User: The target is a PRC-barrel domain-containing protein from Thermoprotei.

Target sequence: MPVRDNIVDSRFRGMAVKVSLVNGDELEGVIDDVARYELGLLVREDLYIVFRHGINYLEVGAVDLHGERSDELEDSLIGSDFVGFDVEVLLINNKKLVGRLMKISRYELGIRVEDKGFIIPKSSVLYIRLRKF

Starting binder: MDPEEVLEKARRVLEKIEDPKMERKLRRLIRLLQFALREREEAEEEGEDEEEQERIDRLIERLRDRIEEIIRENQ

Modelled complex:
Amino acid sequence: MPVRDNIVDSRFRGMAVKVSLVNGDELEGVIDDVARYELGLLVREDLYIVFRHGINYLEVGAVDLHGERSDELEDSLIGSDFVGFDVEVLLINNKKLVGRLMKISRYELGIRVEDKGFIIPKSSVLYIRLRKF
Amino acid sequence: MDPEEVLEKARRVLEKIEDPKMERKLRRLIRLLQFALREREEAEEEGEDEEEQERIDRLIERLRDRIEEIIRENQ
């Protein structure tokens, strides 16, 4: 039997969860979308793209999950369609950057904060939050 | 088509799409357009300058165009 990539797959869309992050933060919301390395989580009116490497665990209700799941998840949720939005980026060192998403590559994000550019490895990110608010 | 009409039609098309990858793509675009429209409304209410409003308008136009393309391909 092949090793599964992820327990959390597209079947989780719509589930209410609590996400424990490695920095001690907790996000409580509804899963909007699932990728191999990222989760989309709706918290109130904000969309969080949460990177799985920053997750300690997901707390779900007492619902058993059944069946084989597909391993055909896309790698990422964050992509070129997000360019131009203002975002909050929480880094693994607990620093927050608030700016405009300017560029996305396979492994990096380009964020403009005022007149400066930040090039951020995705591996340094806990979440990206879409909400100006 | 204005963005609200595009969203309504896109939601109906979303219910009919059989390709899981296209379904996820359209769902994501719908979500992003909703966010851009909310941002536009808030910018107007708060009196953001014309440069910021124009940025949001370009986001909306881009997302609308992408959604309309998918609608045409899946009718």

Expert: All structures and binding effects here come from computation, not measurement.

User: Does binding get better or worse with the binder swap Arg66Gln?

Expert: Most likely neither. In helix 3, a salt bridge to target Asp81 becomes a hydrogen bond to the same residue, so the charge seems dispensable. The starting design remains the baseline.

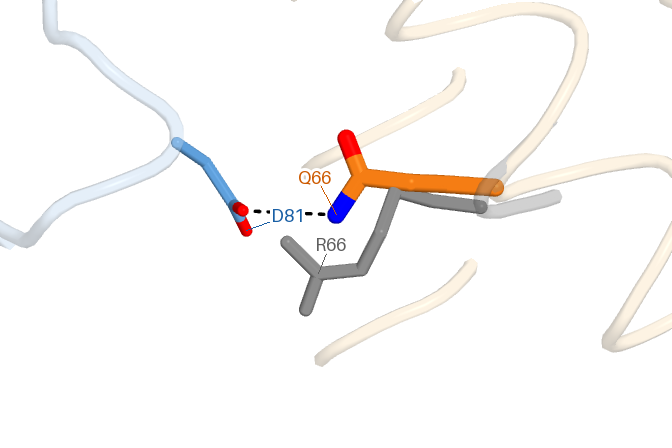
Arg66Gln beside target Asp81, with the old side chain gray, the new one orange and target residues blue. Only one of the repeated predictions is pictured each time, with dashes for its possible hydrogen bonds; the description keeps to bonds found in a majority of the models.

User: Does Arg38Thr improve affinity?

Expert: No, predicted affinity is steady. This helix 2 position gives up a hydrogen bond to the backbone of target Glu45 and rests against target Lys132 instead, perhaps an even trade. Arg38 stays.

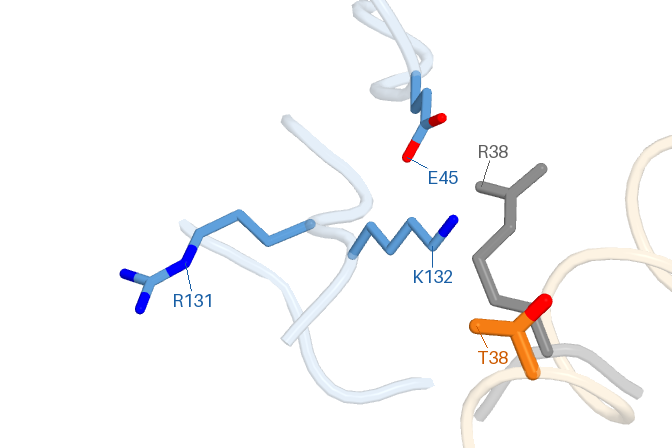
Arg38Thr with target Glu45, Arg131 and Lys132.

User: How would binding shift with Glu23Tyr, Leu59Phe and Arg66Ser together?

Expert: It would likely weaken sharply, so the baseline stands. Position 23 in helix 2 only grazes target Arg13 either way. In helix 3, Phe59 keeps leucine's contacts with target Gly84 and Phe85, but Ser66 lets go of Asp81. Binder Arg55, Arg62 and Leu63 also lose contacts, suggesting this helix is unsettled, though no single swap can be blamed.

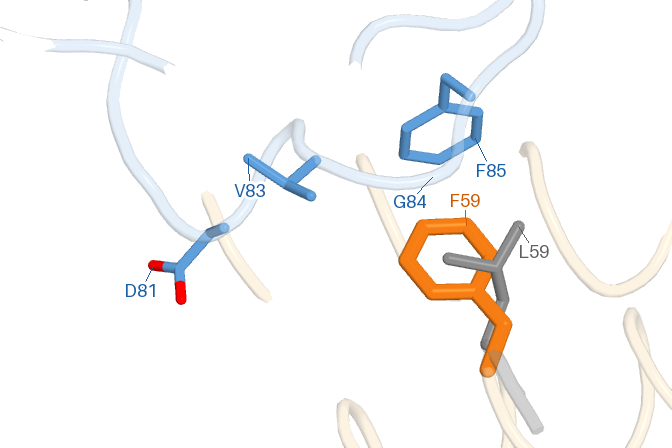
Leu59Phe with target Asp81, Val83, Gly84 and Phe85.

User: Does combining Glu23Met, Glu48Gln and Glu52Arg tend to improve or spoil binding?

Expert: It seems to do neither in the model, and none is kept. Met23 and loop residue Gln48 make no lasting target contact. In helix 3, Glu52 bridges to target Arg100 but sits near the like-charged Asp86. Arginine exchanges both for contact with target Phe133, including a backbone hydrogen bond.

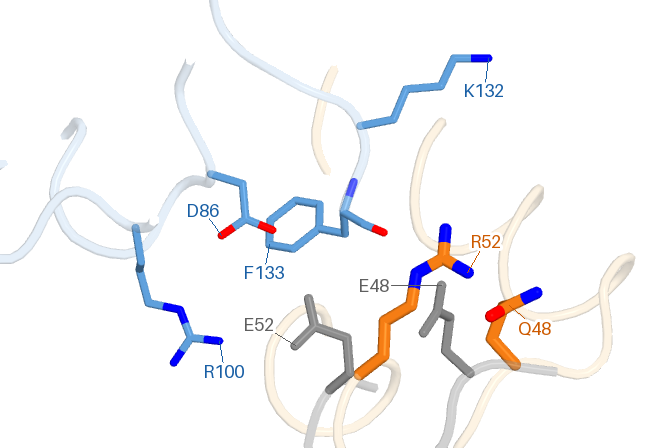
Glu52Arg and Glu48Gln with target Asp86, Arg100, Lys132 and Phe133.

User: Is binding better or worse with Glu39Asp?

Expert: Most likely neither, so Glu39 stays. The shorter acid in helix 2 escapes the like charge of target Asp86 and meets Lys132, while binder Arg38 gains a salt bridge to target Asp46. Easing that repulsion apparently achieves little.

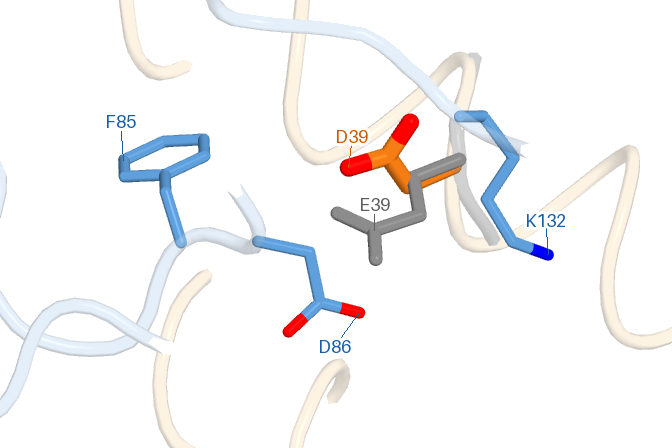
Glu39Asp with target Phe85, Asp86 and Lys132.

User: Does Arg24Lys raise affinity?

Expert: No, computed affinity holds level, and the baseline is unchanged. This helix 2 arginine only skims target Asp33, Glu72 and Glu74. Lysine keeps the charge and hydrogen-bonds to target Ser10, to no evident benefit.

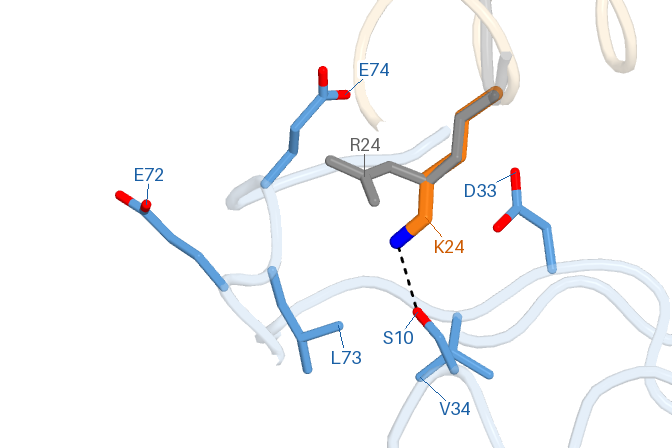
Arg24Lys with target Ser10, Asp33, Glu72 and Glu74.

User: What would Glu39Phe do to binding?

Expert: It would probably strengthen it, and this variant becomes the baseline. An acid near target Asp86 gives way to a ring lying against target Phe85, Arg131 and Lys132, whose long side chains offer nonpolar surface below their charged tips. Aspartate also relieved the repulsion and brought the bridge from binder Arg38 to target Asp46, so the added packing is the likelier cause.

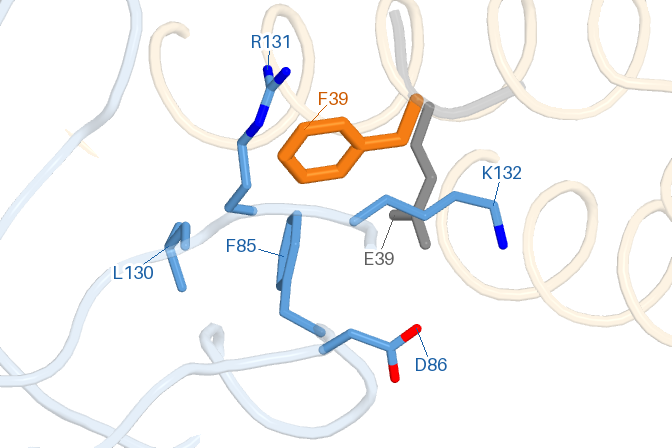
Glu39Phe with target Phe85, Asp86, Leu130, Arg131 and Lys132.

User: Do Arg24Tyr, Arg38Gln and Leu63Arg together help or harm binding?

Expert: They are predicted to harm it badly, and are dropped. The variant cannot be placed reliably on the target, so its contacts are unknown. In the baseline, Arg24 has little contact, Arg38 bridges to target Glu45 and Asp46, and Leu63 in helix 3 touches target Phe85. Losing those bridges or putting a charge against that ring could hurt, but the effects cannot be separated.

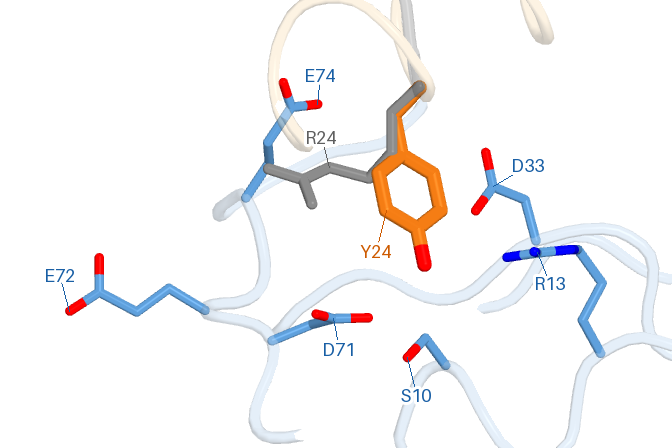
Arg24Tyr, laid onto the earlier design's pose, with target Arg13, Asp33, Glu72 and Glu74.

User: Is binding better or worse with Glu23Arg, Asp57Glu and Leu59Lys?

Expert: Worse, most likely, so the baseline holds. Positions 23 and 57, the latter in helix 3, have no stable target contact before or after. Lys59 still touches target Phe85 and adds hydrogen bonds to the backbone of Asp81 and Val83. Binder Arg62 loses those same bonds and Leu63 leaves Phe85, so lysine may just displace existing interactions, though its share of the decline is unclear.

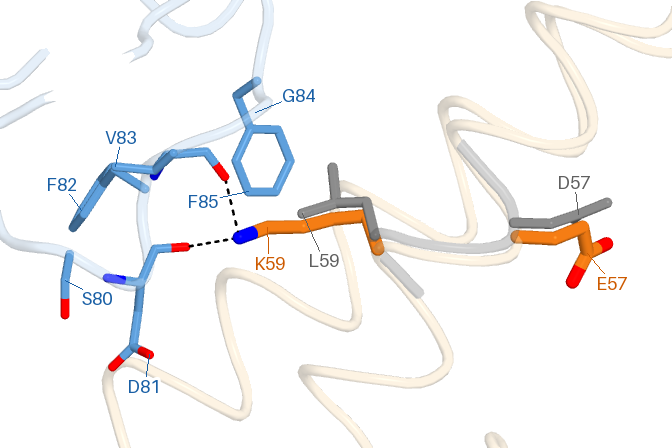
Leu59Lys and Asp57Glu with target Asp81, Val83 and Phe85.

User: Does Lys21Arg improve affinity?

Expert: No, predicted affinity is steady, and Lys21 stays. Either side chain at this helix 2 position merely brushes target Glu74.

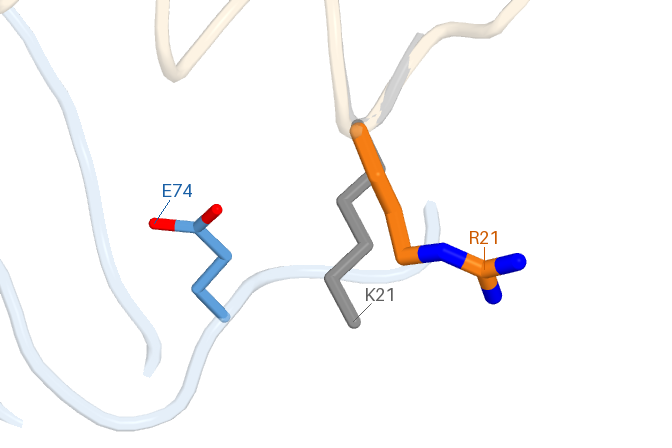
Lys21Arg beside target Glu74.

User: How would binding respond to Phe35Ile, Glu48Lys and Ile60Val?

Expert: It would probably strengthen, and all three enter the baseline. In helix 2, Phe35 lies against target Leu42, Glu45, Asp46 and Leu47, whereas the smaller isoleucine nestles against Leu47 and Leu130, a good chemical match. Position 48 trades a salt bridge with target Lys132 for a hydrogen bond to the backbone of Phe133. Position 60 in helix 3 stays out of contact.

Binder Phe39 and Arg55 now reach target Phe133 too, while binder Glu52 loses its bridge to target Arg100. A closer fit around the target's chain end may explain the gain, but no swap earns the credit alone.

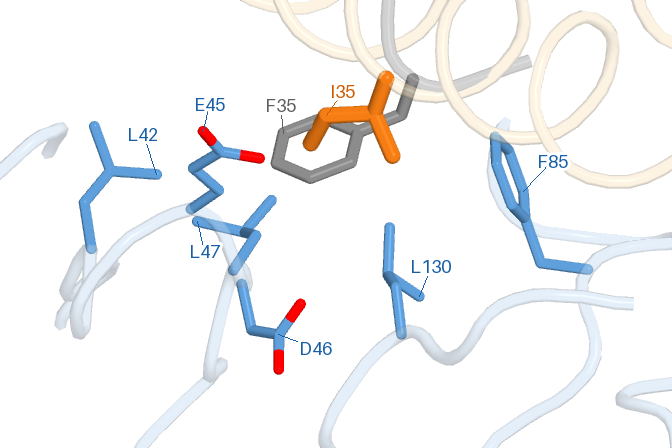
Phe35Ile with target Leu42, Glu45, Asp46, Leu47 and Leu130.

User: Does Ile56Val tend to improve or spoil binding?

Expert: It seems to do neither in the model, so Ile56 stays. Shortening this helix 3 side chain loses contact with target Phe133 and leaves only a glancing touch on Lys132. That contact appears expendable.

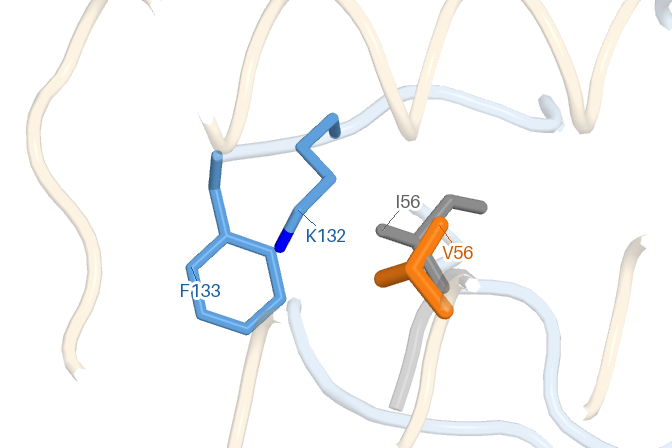
Ile56Val with target Lys132 and Phe133.

User: Does binding get better or worse with Arg24His?

Expert: Most likely neither, and Arg24 stays. In this baseline it forms a salt bridge with target Glu74. Histidine keeps the contact without the bridge, and binder Arg28 loses its bridge to target Asp33. These charge pairs seem to contribute little.

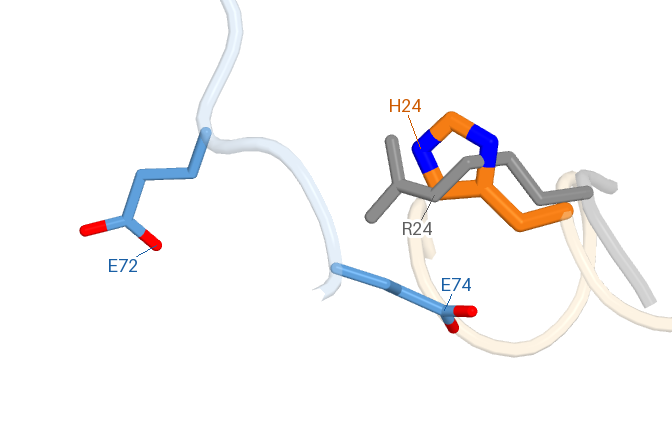
Arg24His with target Glu72 and Glu74.

User: Do Phe39Ile, Glu46Arg and Leu63Tyr together improve affinity?

Expert: No, predicted affinity drops steeply, and the baseline stands. Phe39 spans target Phe85 and Leu130 through Phe133, while isoleucine scarcely reaches Phe85. Arg46 in helix 2 forfeits glutamate's salt bridge to target Lys132. Tyr63 keeps target Phe85 and adds a hydrogen bond to the backbone of Asp81, but the binder shifts position and its Arg38 loses bonds to target Glu45 and Asp46. Removing the ring at 39 is a plausible cause, though it is not isolated.

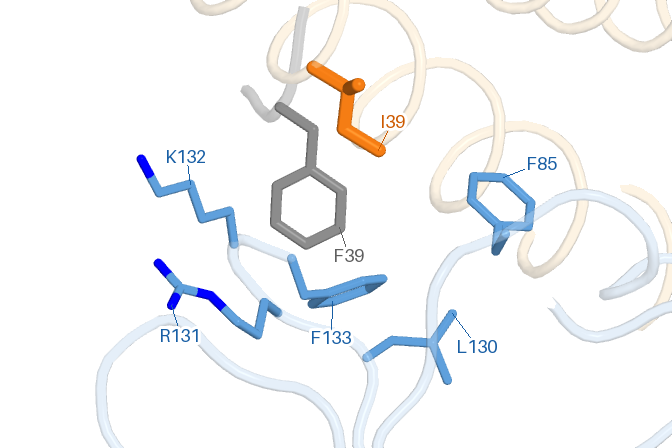
Phe39Ile with target Phe85, Leu130, Arg131, Lys132 and Phe133.

User: How would Lys21Arg shift binding on the current baseline?

Expert: It would probably not shift, and is again left out. Arginine, like lysine, stays at the fringe of target Glu74.

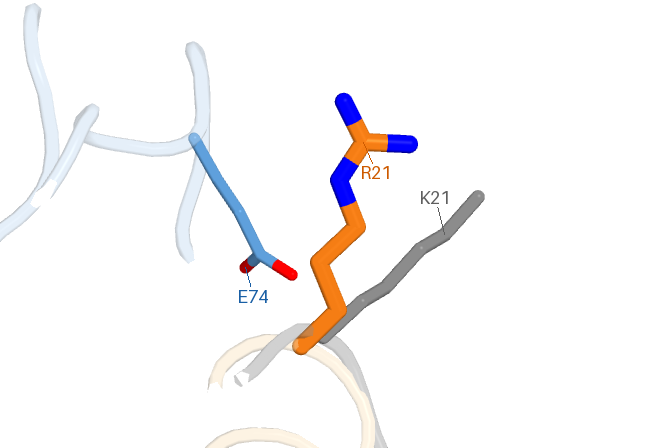
Lys21Arg near target Glu74.

User: Does Arg62Leu help or spoil binding?

Expert: It is expected to do neither, so Arg62 stays. Leucine at this helix 3 position loses the hydrogen bond to the backbone of target Val83 and makes no lasting contact in return. That bond seems optional.

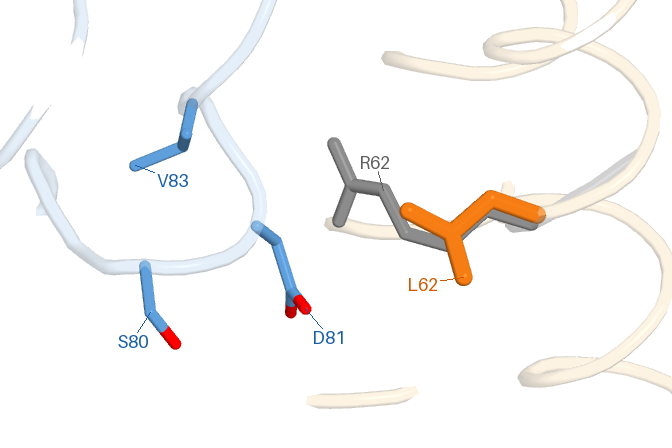
Arg62Leu with target Ser80, Asp81 and Val83.

User: Is binding better or worse with Glu15Pro, Lys21Arg and Leu59Lys?

Expert: Most likely neither, and none is kept. Pro15 in helix 1 and Arg21 make no stable target contact. Lys59 retains target Phe85, loses Phe133 and hydrogen-bonds to the backbone of Asp81 and Val83, while binder Arg62 releases Val83. Lysine is thus tolerable here, so the earlier decline may reflect its accompanying swaps or the different baseline.

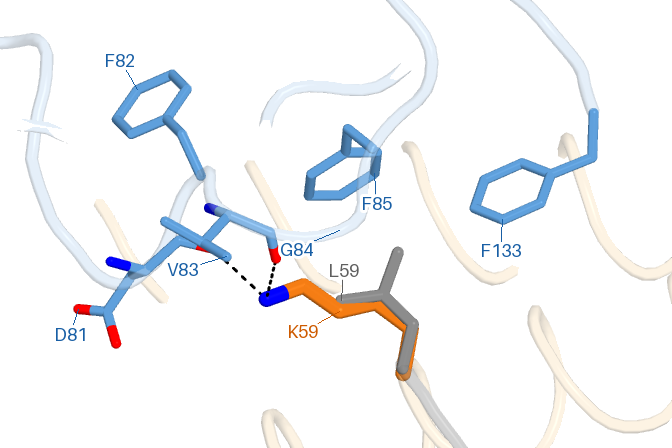
Leu59Lys with target Asp81, Val83, Phe85 and Phe133.

User: Which design is best overall?

Expert: The one carrying Phe35Ile, Glu39Phe, Glu48Lys and Ile60Val. It is predicted to bind far better than the start, with a confidently modelled interface.

Its sequence: MDPEEVLEKARRVLEKIEDPKMERKLRRLIRLLQIALRFREEAEEEGKDEEEQERIDRLVERLRDRIEEIIRENQ

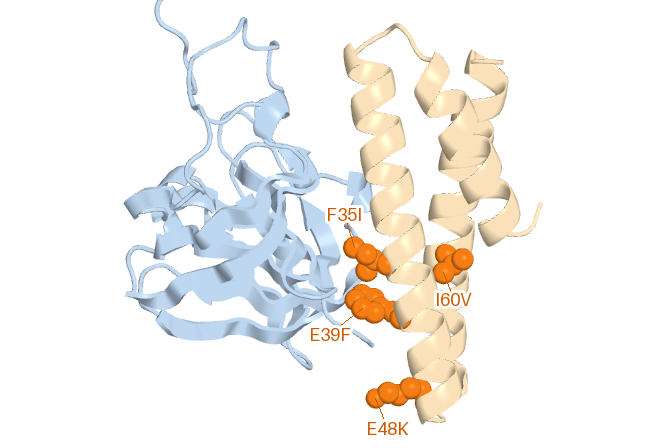
The final complex, target pale blue and binder pale orange, with side chains that differ from the start as orange spheres.

User: What does this target want from a binder?

Expert: The predictions favor nonpolar cover from helices 2 and 3 over target Phe85 and the stretch from Leu130 to Phe133. The clearest preference is phenylalanine over an acid at binder position 39. Binder Leu32, Ala36, Leu59 and Leu63 also surround target Phe85, although Leu32 and Ala36 are never varied. Ile35 against target Leu47 and Leu130, and Lys48 at the backbone of Phe133, are favored as part of a group.

Around this core, binder Arg28, Arg31, Arg38 and Arg55 pair with target acids. Yet single swaps at 21, 24, 38, 62 and 66 hardly move predicted binding, so individual polar contacts look negotiable.

The predictions argue against giving up the ring at 39 or putting a bulky or charged residue at 63. Every variant that replaces Leu63 or pulls it off target Phe85 fares worse, though each carries several swaps.